# Nanobody mutations against an acidic surface of HicB

The surface this nanobody covered on HicB, a protein from Chroococcales, was made of strands, their adjoining loops and one side of a helical segment. Aspartates and glutamates were spread across it, with hydrophobic side chains and some exposed backbone between them. All structures and binding outcomes described here came from computation, and none was measured.

Target sequence: MMKYKGYEAKIEYDEEDRLFFGRVINIKDVIVFDGLSVDELEQAFHEVIDEYLSDCQTLNKTPEKPISQLSSLMSGE

Starting nanobody: QLQLVESGGGLVQAGGSMRLSCAASRNIIRYSVGWHRQAPGKQRELVAKIESWLTRYADSVKGRFTISRDNTKNTVYLQMNSLKVEDTAVYYCAARDRKTREDYWGQGTQVTVSS

The predicted pose of the binder on its target:
Amino acid sequence: MMKYKGYEAKIEYDEEDRLFFGRVINIKDVIVFDGLSVDELEQAFHEVIDEYLSDCQTLNKTPEKPISQLSSLMSGE
Amino acid sequence: QLQLVESGGGLVQAGGSMRLSCAASRNIIRYSVGWHRQAPGKQRELVAKIESWLTRYADSVKGRFTISRDNTKNTVYLQMNSLKVEDTAVYYCAARDRKTREDYWGQGTQVTVSS
Repeated sequence: MMKYKGYEAKIEYDEEDRLFFGRVINIKDVIVFDGLSVDELEQAFHEVIDEYLSDCQTLNKTPEKPISQLSSLMSGE
Repeated sequence: QLQLVESGGGLVQAGGSMRLSCAASRNIIRYSVGWHRQAPGKQRELVAKIESWLTRYADSVKGRFTISRDNTKNTVYLQMNSLKVEDTAVYYCAARDRKTREDYWGQGTQVTVSS
């Protein structure tokens, strides 16, 4: 599971399309990315999260925070 | 290998509403999915597109049309309100795999707006 800036993503390999793809979990917004290698996929993950945060600022939208990150903050441990 | 089937078209009076559906044969969450239309004697044009958290619309339909996606049903919708005669066209569902650049098209559904 990849992590970046407090976001977590589930990664899968699509045999039919012969690519890796990821989806950010524990949020309602759809954030997905893909790559032809693990290195490309990780770079795509970082880029899509940075893009999402930038777009939210431009659109005056509060970025969603993952439930797991919120849960960790609330427990304070 | 992705198949798209449009439904919901037909005849509607100007000022009315209509909802188009595009059913996909597999999960389409990672695809860019959109609606295009082709009016008689005109070139095919993009109407609306949904990709990840973003939606985009042609200027001619902004405020009247809404694209949405239900990923649990592998379906994309186009809600068309305040319809005008100039919205008369064949509407096509299209999906693009952003990584492989492969395009998939539905068969089209006729929308006719009468005055």

Numbering runs sequentially along each chain and follows no antibody scheme. In the starting model, the binder's CDR1 formed salt bridges from R26 to target D14, E16 and D17, and from R30 to target D17. Binder W53 in CDR2 lay between a target loop and the helix, while K99 in CDR3 paired with target D34 and E40.

## Trial 1: S52R

Replacing serine with arginine at this CDR2 position lowered predicted affinity relative to the start. The serine had only grazed target V30 and V32, and the variant could not be placed reliably on the target. A much longer side chain may have been hard to accommodate in this design, but there were no new contacts to check that against. Serine stayed.

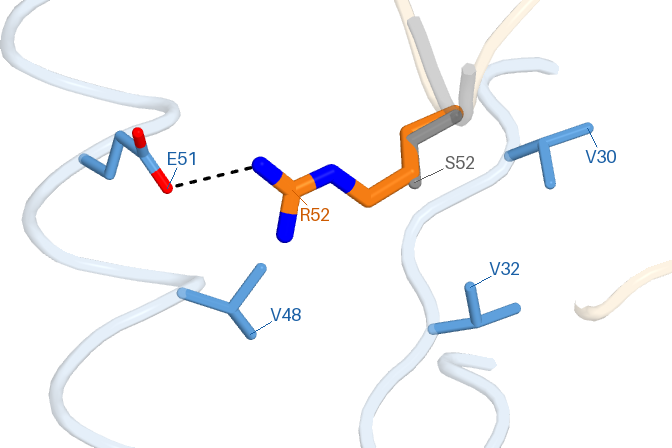
Binder S52R, with the old side chain in gray, the new one in orange, and target V30, V32, V48 and E51 in blue. These views use one predicted model apiece and draw its polar contacts as dashes; the text follows the consensus of the predictions, so the two can differ.

## Trial 2: L54V

L54V in CDR2 left predicted affinity about the same. Leucine had brushed D55 and L59 on the target helix, and the shorter valine brushed only D55. There was probably little packing to lose, and the starting design was kept.

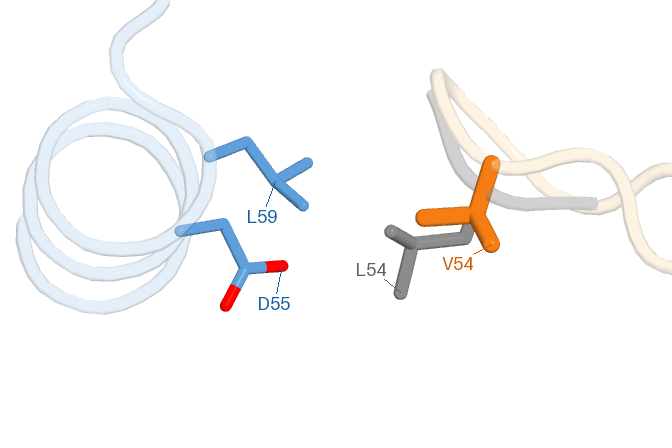
Binder L54V beside target D55 and L59.

## Trial 3: I29L

With I29L in CDR1, the modelled interaction got stronger. Isoleucine had rested against target R23, V30 and V32, whereas leucine met F21, R23 and V32. Elsewhere, binder R30 and K99 lost their packing against target L19.

Leucine branches one carbon farther from the backbone than isoleucine, so it offers the same hydrophobic bulk in a different shape, which may have suited these strands better. The I29L variant became the best design so far.

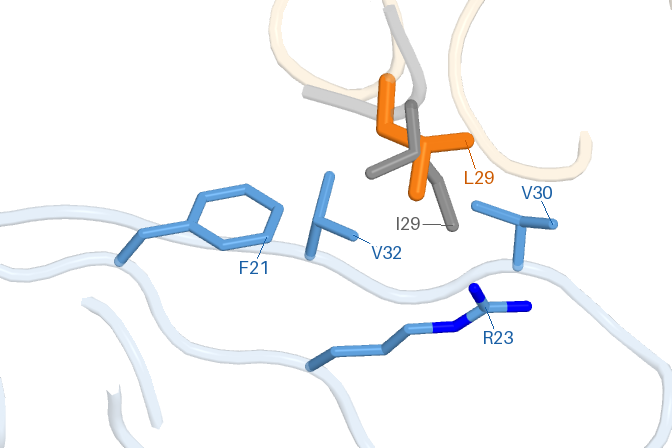
Binder I29L with target F21, R23, V30 and V32.

## Trial 4: R30E

The charge reversal R30E in CDR1 had a strongly negative predicted effect. Arginine had formed salt bridges with target D17 and D34 while lying against F21, and the glutamate variant gave no dependable binding geometry. A carboxylate among those aspartates would probably turn attraction into repulsion. The mutation was dropped.

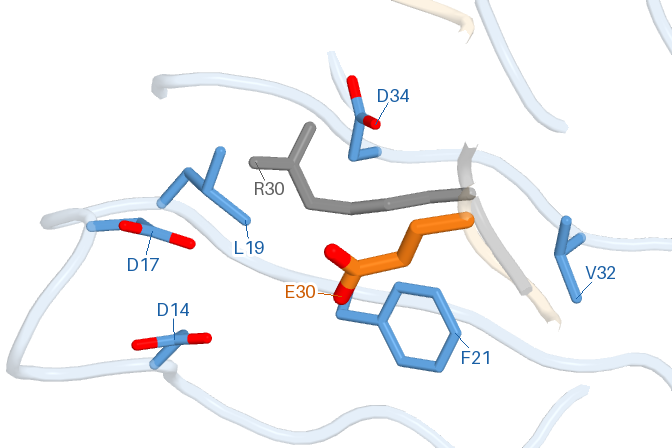
Binder R30E among target D14, D17, L19, F21, V32 and D34.

## Trial 5: L29E

Predicted affinity fell with L29E. Leucine's packing against target F21, R23 and V32 gave way to a salt bridge with R23 and a contact with V30. Binder R30 also lost its salt bridge to target D34, and the binder's framework residue R69 came away from target V30. The new charge pair apparently did not pay for these losses, so leucine remained.

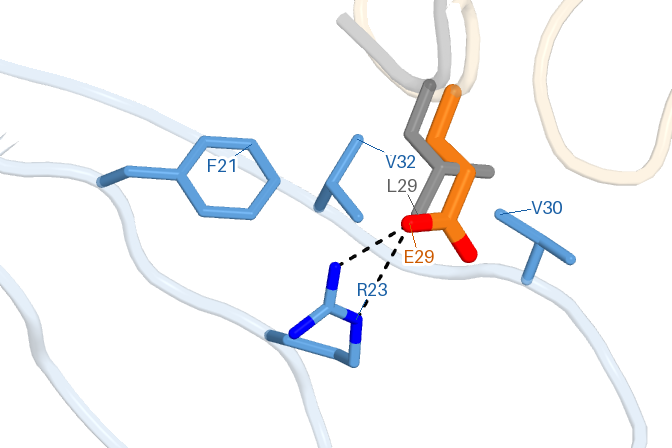
Binder L29E near target F21, R23, V30 and V32.

## Trial 6: W53Y and K99R

Together, W53Y in CDR2 and K99R in CDR3 raised predicted affinity by a large margin. Like tryptophan, tyrosine packed against target D29, I31, Y52 and D55, hydrogen-bonded to D55, and kept the backbone-to-backbone hydrogen bond with V30. The smaller ring no longer packed against target V48 or E51.

At binder position 99, arginine preserved the salt bridges to target D34 and E40 and replaced lysine's packing against D34 with a hydrogen bond to its backbone. Binder S52 also gained a hydrogen bond to the backbone of target V30. The added polar contacts plausibly helped, although this trial alone could not divide the credit. Both mutations joined I29L in the best design so far.

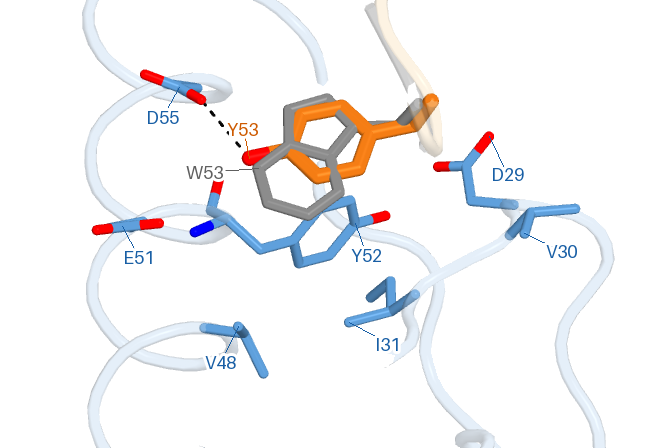
Binder W53Y with target D29, V30, I31, V48, E51, Y52 and D55.

## Trial 7: L29I

The reversion L29I was predicted to destabilize the complex. In this background leucine packed only against target R23, while isoleucine reached F21, R23, V30 and V32. The contacts therefore did not explain the result, since the residue touching more of the target did worse. The preference agreed with trial 3, and leucine was retained.

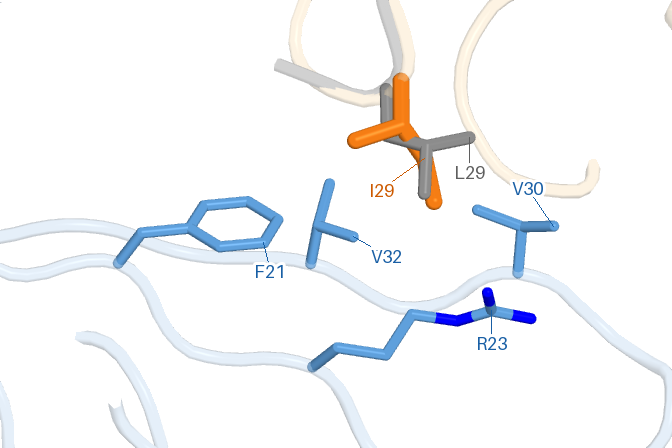
Binder L29I alongside target F21, R23, V30 and V32.

## Trial 8: L29E and R98Y

Combining L29E in CDR1 with R98Y in CDR3 made the modelled interaction much weaker. Binder L29 had leaned on target R23, and R98 had skimmed target V32, but the double mutant had no trustworthy placement. Glutamate at position 29 had already been unfavorable in an earlier background and may have contributed again. The tyrosine's share was unknown, and neither mutation was kept.

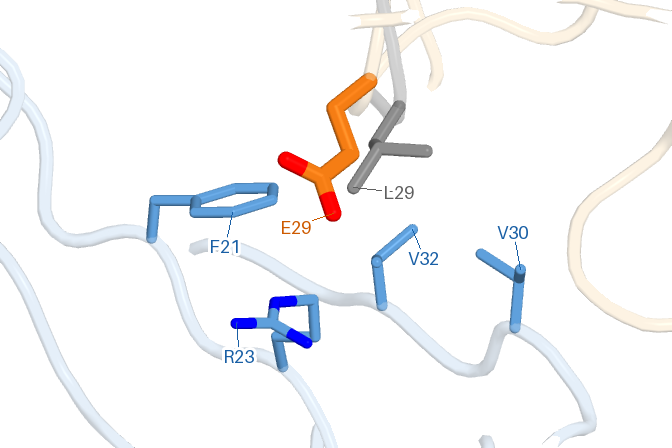
Binder L29E shown with target F21, R23, V30 and V32.

## Trial 9: R30Y and L54G

Predicted affinity fell sharply when R30Y and L54G were made together. Binder R30 had paired with target D17 and D34 and packed against L19 and F21, whereas L54 made only glancing contact with the target helix. The variant's position on the target was uncertain. Losing the positive charge was a likely cause, though glycine could also have loosened CDR2. The pair was discarded.

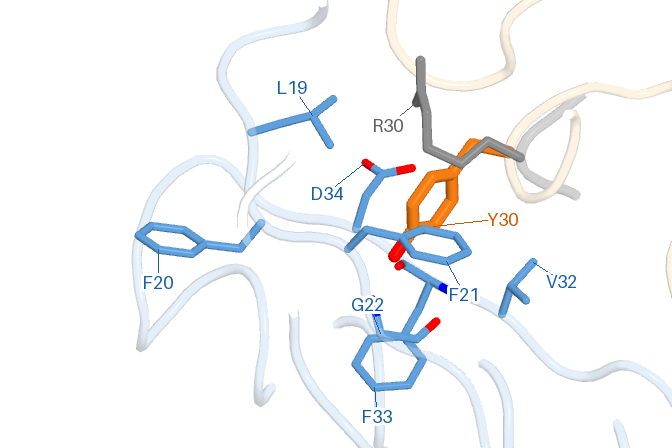
Binder R30Y, with the variant laid onto the earlier design's pose, near target L19, F21, V32, F33 and D34.

## Trial 10: R30I

On its own, R30I was predicted to destabilize the complex severely, and no reliable bound arrangement emerged. Isoleucine could in principle offer hydrophobic surface to target L19 and F21, but it could not replace the salt bridges to D17 and D34. Read with trial 4, this suggested that avoiding repulsion was not enough and that the site favored arginine's charge and reach. Binder R30 stayed.

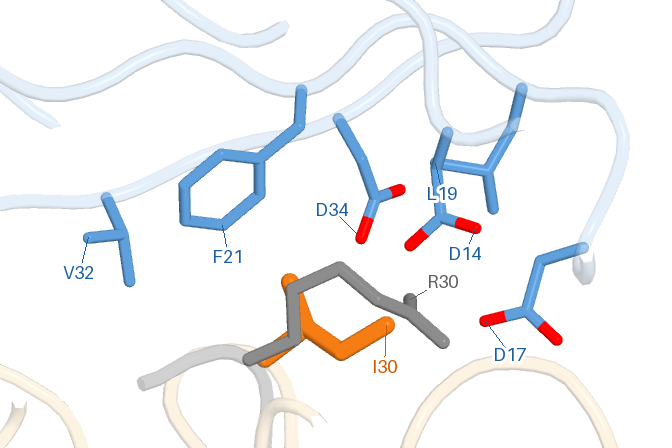
Binder R30I with target D14, D17, L19, F21, V32 and D34.

## Trial 11: S52N

The predicted effect of S52N was roughly neutral. Serine had hydrogen-bonded to the backbone of target V30, and asparagine bonded to the backbone of V32 instead. This looked like an even exchange between small polar side chains, and the best design so far kept its serine.

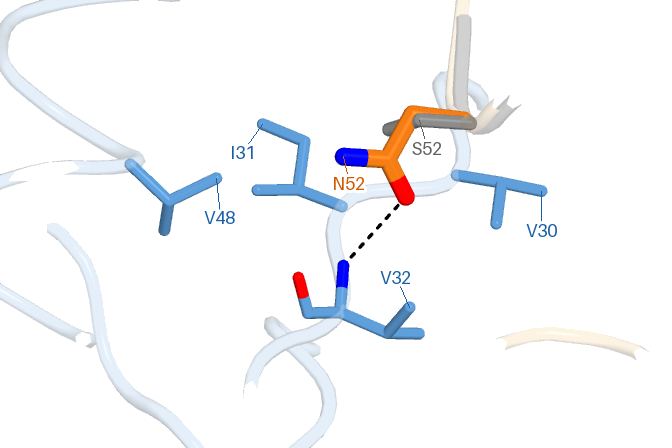
Binder S52N next to target V30, I31, V32 and V48.

## Trial 12: Y53L

The modelled interaction became far weaker with Y53L. Tyrosine had sat against target D29, I31, Y52 and D55, with hydrogen bonds to D55 and the V30 backbone, while the leucine variant could not be positioned with confidence. Leucine has neither a flat ring nor a side-chain hydrogen bond donor, features that tyrosine and tryptophan share, and either loss could have mattered. Tyrosine was kept.

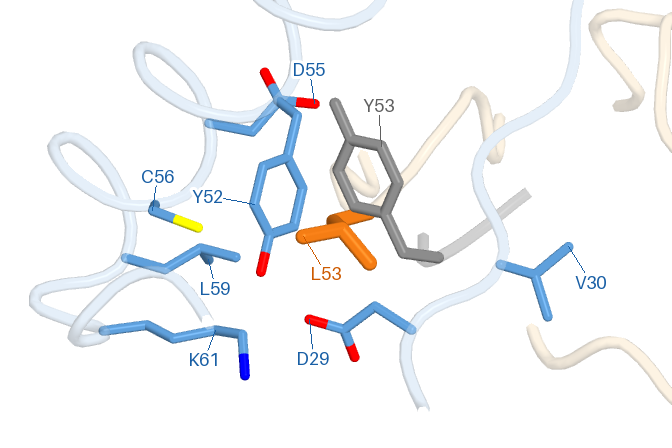
Binder Y53L with target D29, V30, Y52, D55 and L59.

## Trial 13: R98W

R98W in CDR3 had a negative predicted effect. Arginine had hardly touched target V32, and tryptophan packed against it, so the direct contacts did not account for the decline. Removing a positive charge near an acidic surface, or altering the loop's shape, may have cost more than the packing returned. The mutation was not carried forward.

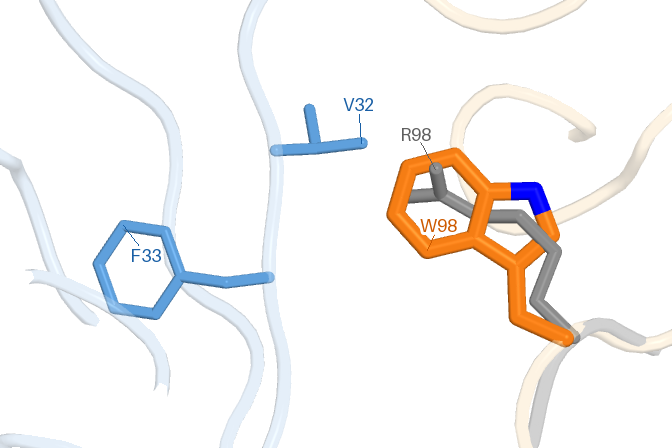
Binder R98W beside target V32 and F33.

## Trial 14: R99K

Restoring lysine through R99K caused a large fall in predicted affinity. The salt bridges with target D34 and E40 survived, but the hydrogen bond to the D34 backbone reverted to simple packing. Charge alone thus seemed insufficient, perhaps because arginine's broad guanidinium group can donate hydrogen bonds over a wider area.

Because binder Y53 was unchanged, this comparison isolated position 99 and supported a substantial role for K99R in trial 6. Arginine remained.

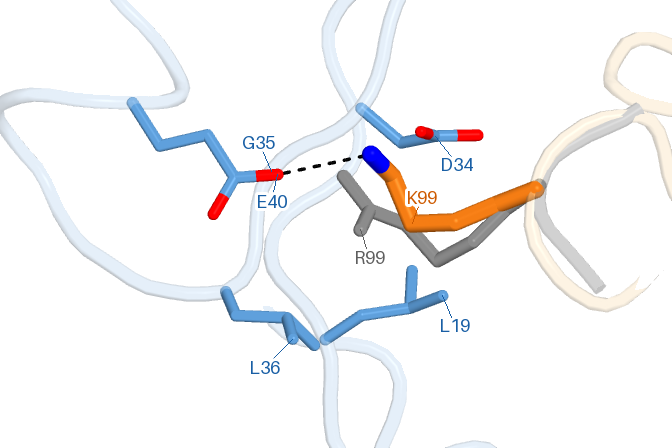
Binder R99K with target L19, D34, G35, L36 and E40.

## Trial 15: L54Y and R98F

The aromatic pair L54Y and R98F was predicted to destabilize the complex greatly. The original residues had only light contacts, binder L54 with target D55 and L59 and binder R98 with target V32. No convincing bound model was obtained for the variant, so added bulk and lost charge remained possible explanations that could not be separated. Both mutations were set aside.

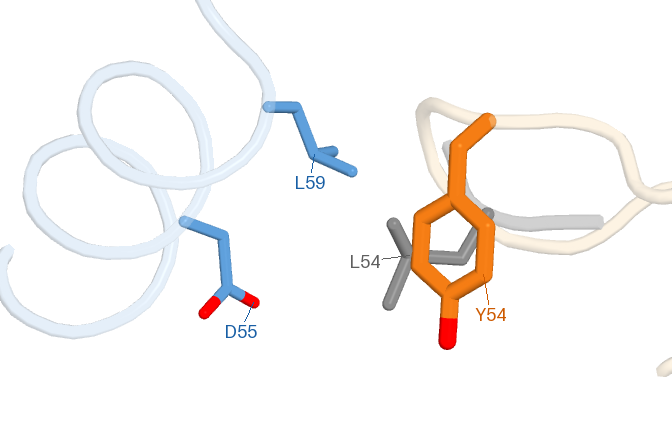
Binder L54Y near target D55 and L59.

## Trial 16: S52R

Made in the design carrying I29L, W53Y and K99R, S52R raised predicted affinity. Serine's hydrogen bond to the backbone of target V30 was replaced by one to the V32 backbone. Arginine also reached the target helix, packing against V48 and forming a salt bridge with E51, and binder R30 gained packing against target D34.

The same mutation had been unfavorable in trial 1. One plausible reason was that binder W53 then occupied the space by target V48 and E51, which the smaller tyrosine later vacated. The backgrounds also differed at positions 29 and 99, so this remained an inference. The variant became the best design so far.

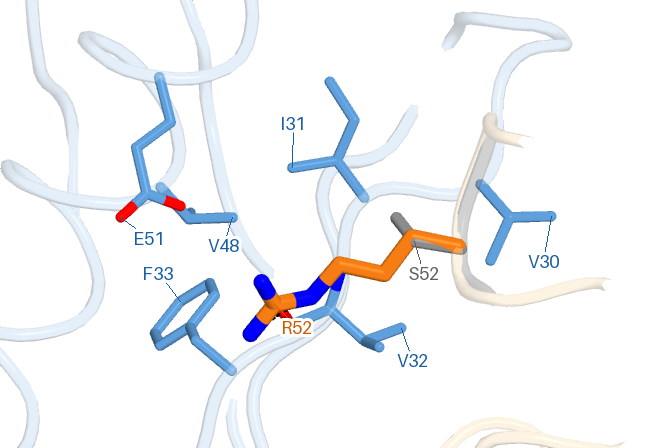
Binder S52R among target V30, I31, V32, F33, V48 and E51.

## Trial 17: R52T and R98G

The predicted effect of R52T with R98G was strongly negative. Threonine merely skirted target V30 and V32, giving up arginine's backbone hydrogen bond, its packing against V48 and its salt bridge to E51. Binder L29 gained packing against target F21, while R30 lost its packing against target D34.

Neither residue at binder position 98 held a steady contact. The visible losses were mostly at position 52, but glycine could also have hurt by removing charge or making CDR3 more flexible. Both arginines were retained.

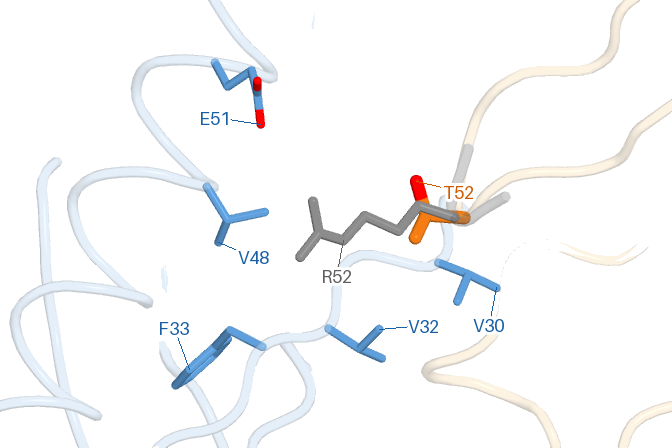
Binder R52T with target V30, V32, F33, V48 and E51.

## Trial 18: R99H

R99H weakened the modelled interaction. Histidine hydrogen-bonded to target D34 and packed against D34 and L36, but lacked arginine's salt bridges to D34 and E40, as expected of a shorter, mostly neutral side chain. Binder R30 lost its packing against target D34, while binder R98 picked up a salt bridge to that aspartate, possibly compensating in part. The mutation was not adopted.

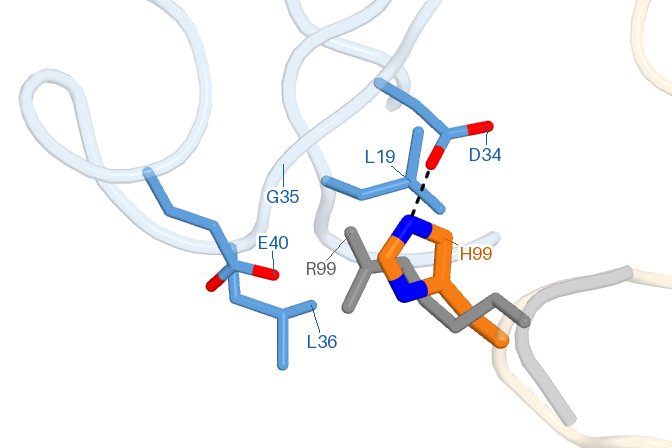
Binder R99H beside target L19, D34, G35, L36 and E40.

## The design with I29L, S52R, W53Y and K99R

The best design overall came from trial 16. Its predicted affinity was far higher than that of the start, and its interface was modelled with confidence.

Final nanobody: QLQLVESGGGLVQAGGSMRLSCAASRNILRYSVGWHRQAPGKQRELVAKIERYLTRYADSVKGRFTISRDNTKNTVYLQMNSLKVEDTAVYYCAARDRRTREDYWGQGTQVTVSS

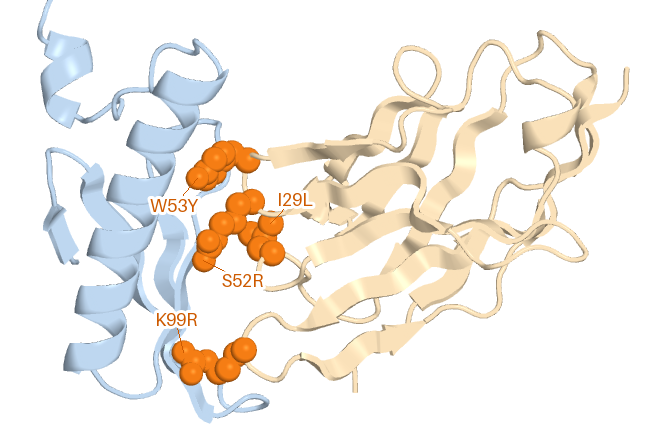
The whole final complex, with the target in pale blue, the binder in pale orange and the side chains that differ from the start as orange spheres.

## What this target wanted from a binder

The predictions favored arginines that met the target's acidic groups while also packing or bonding to its backbone. Binder R30 spanned target D17 and D34 over L19 and F21, and R99 engaged target D34 and E40, where lysine and histidine both fared worse. Binder R52 linked the target's V32 backbone to V48 and E51, but helped only in the later background. Binder R26 paired with target D14, E16 and D17, and framework R69 rested on target V30, although neither was tested by mutation.

Alongside these charges, the models preferred leucine at binder position 29, against target R23 and V32, and an aromatic residue at position 53 able to hydrogen-bond to target D55. They disfavored glutamate or isoleucine at positions 29 and 30, leucine at 53 and tryptophan at 98. Binder position 54 tolerated valine, but every variant that replaced R98 did worse, alone or in combination, so the predictions favored keeping that arginine despite how little of the target it touched.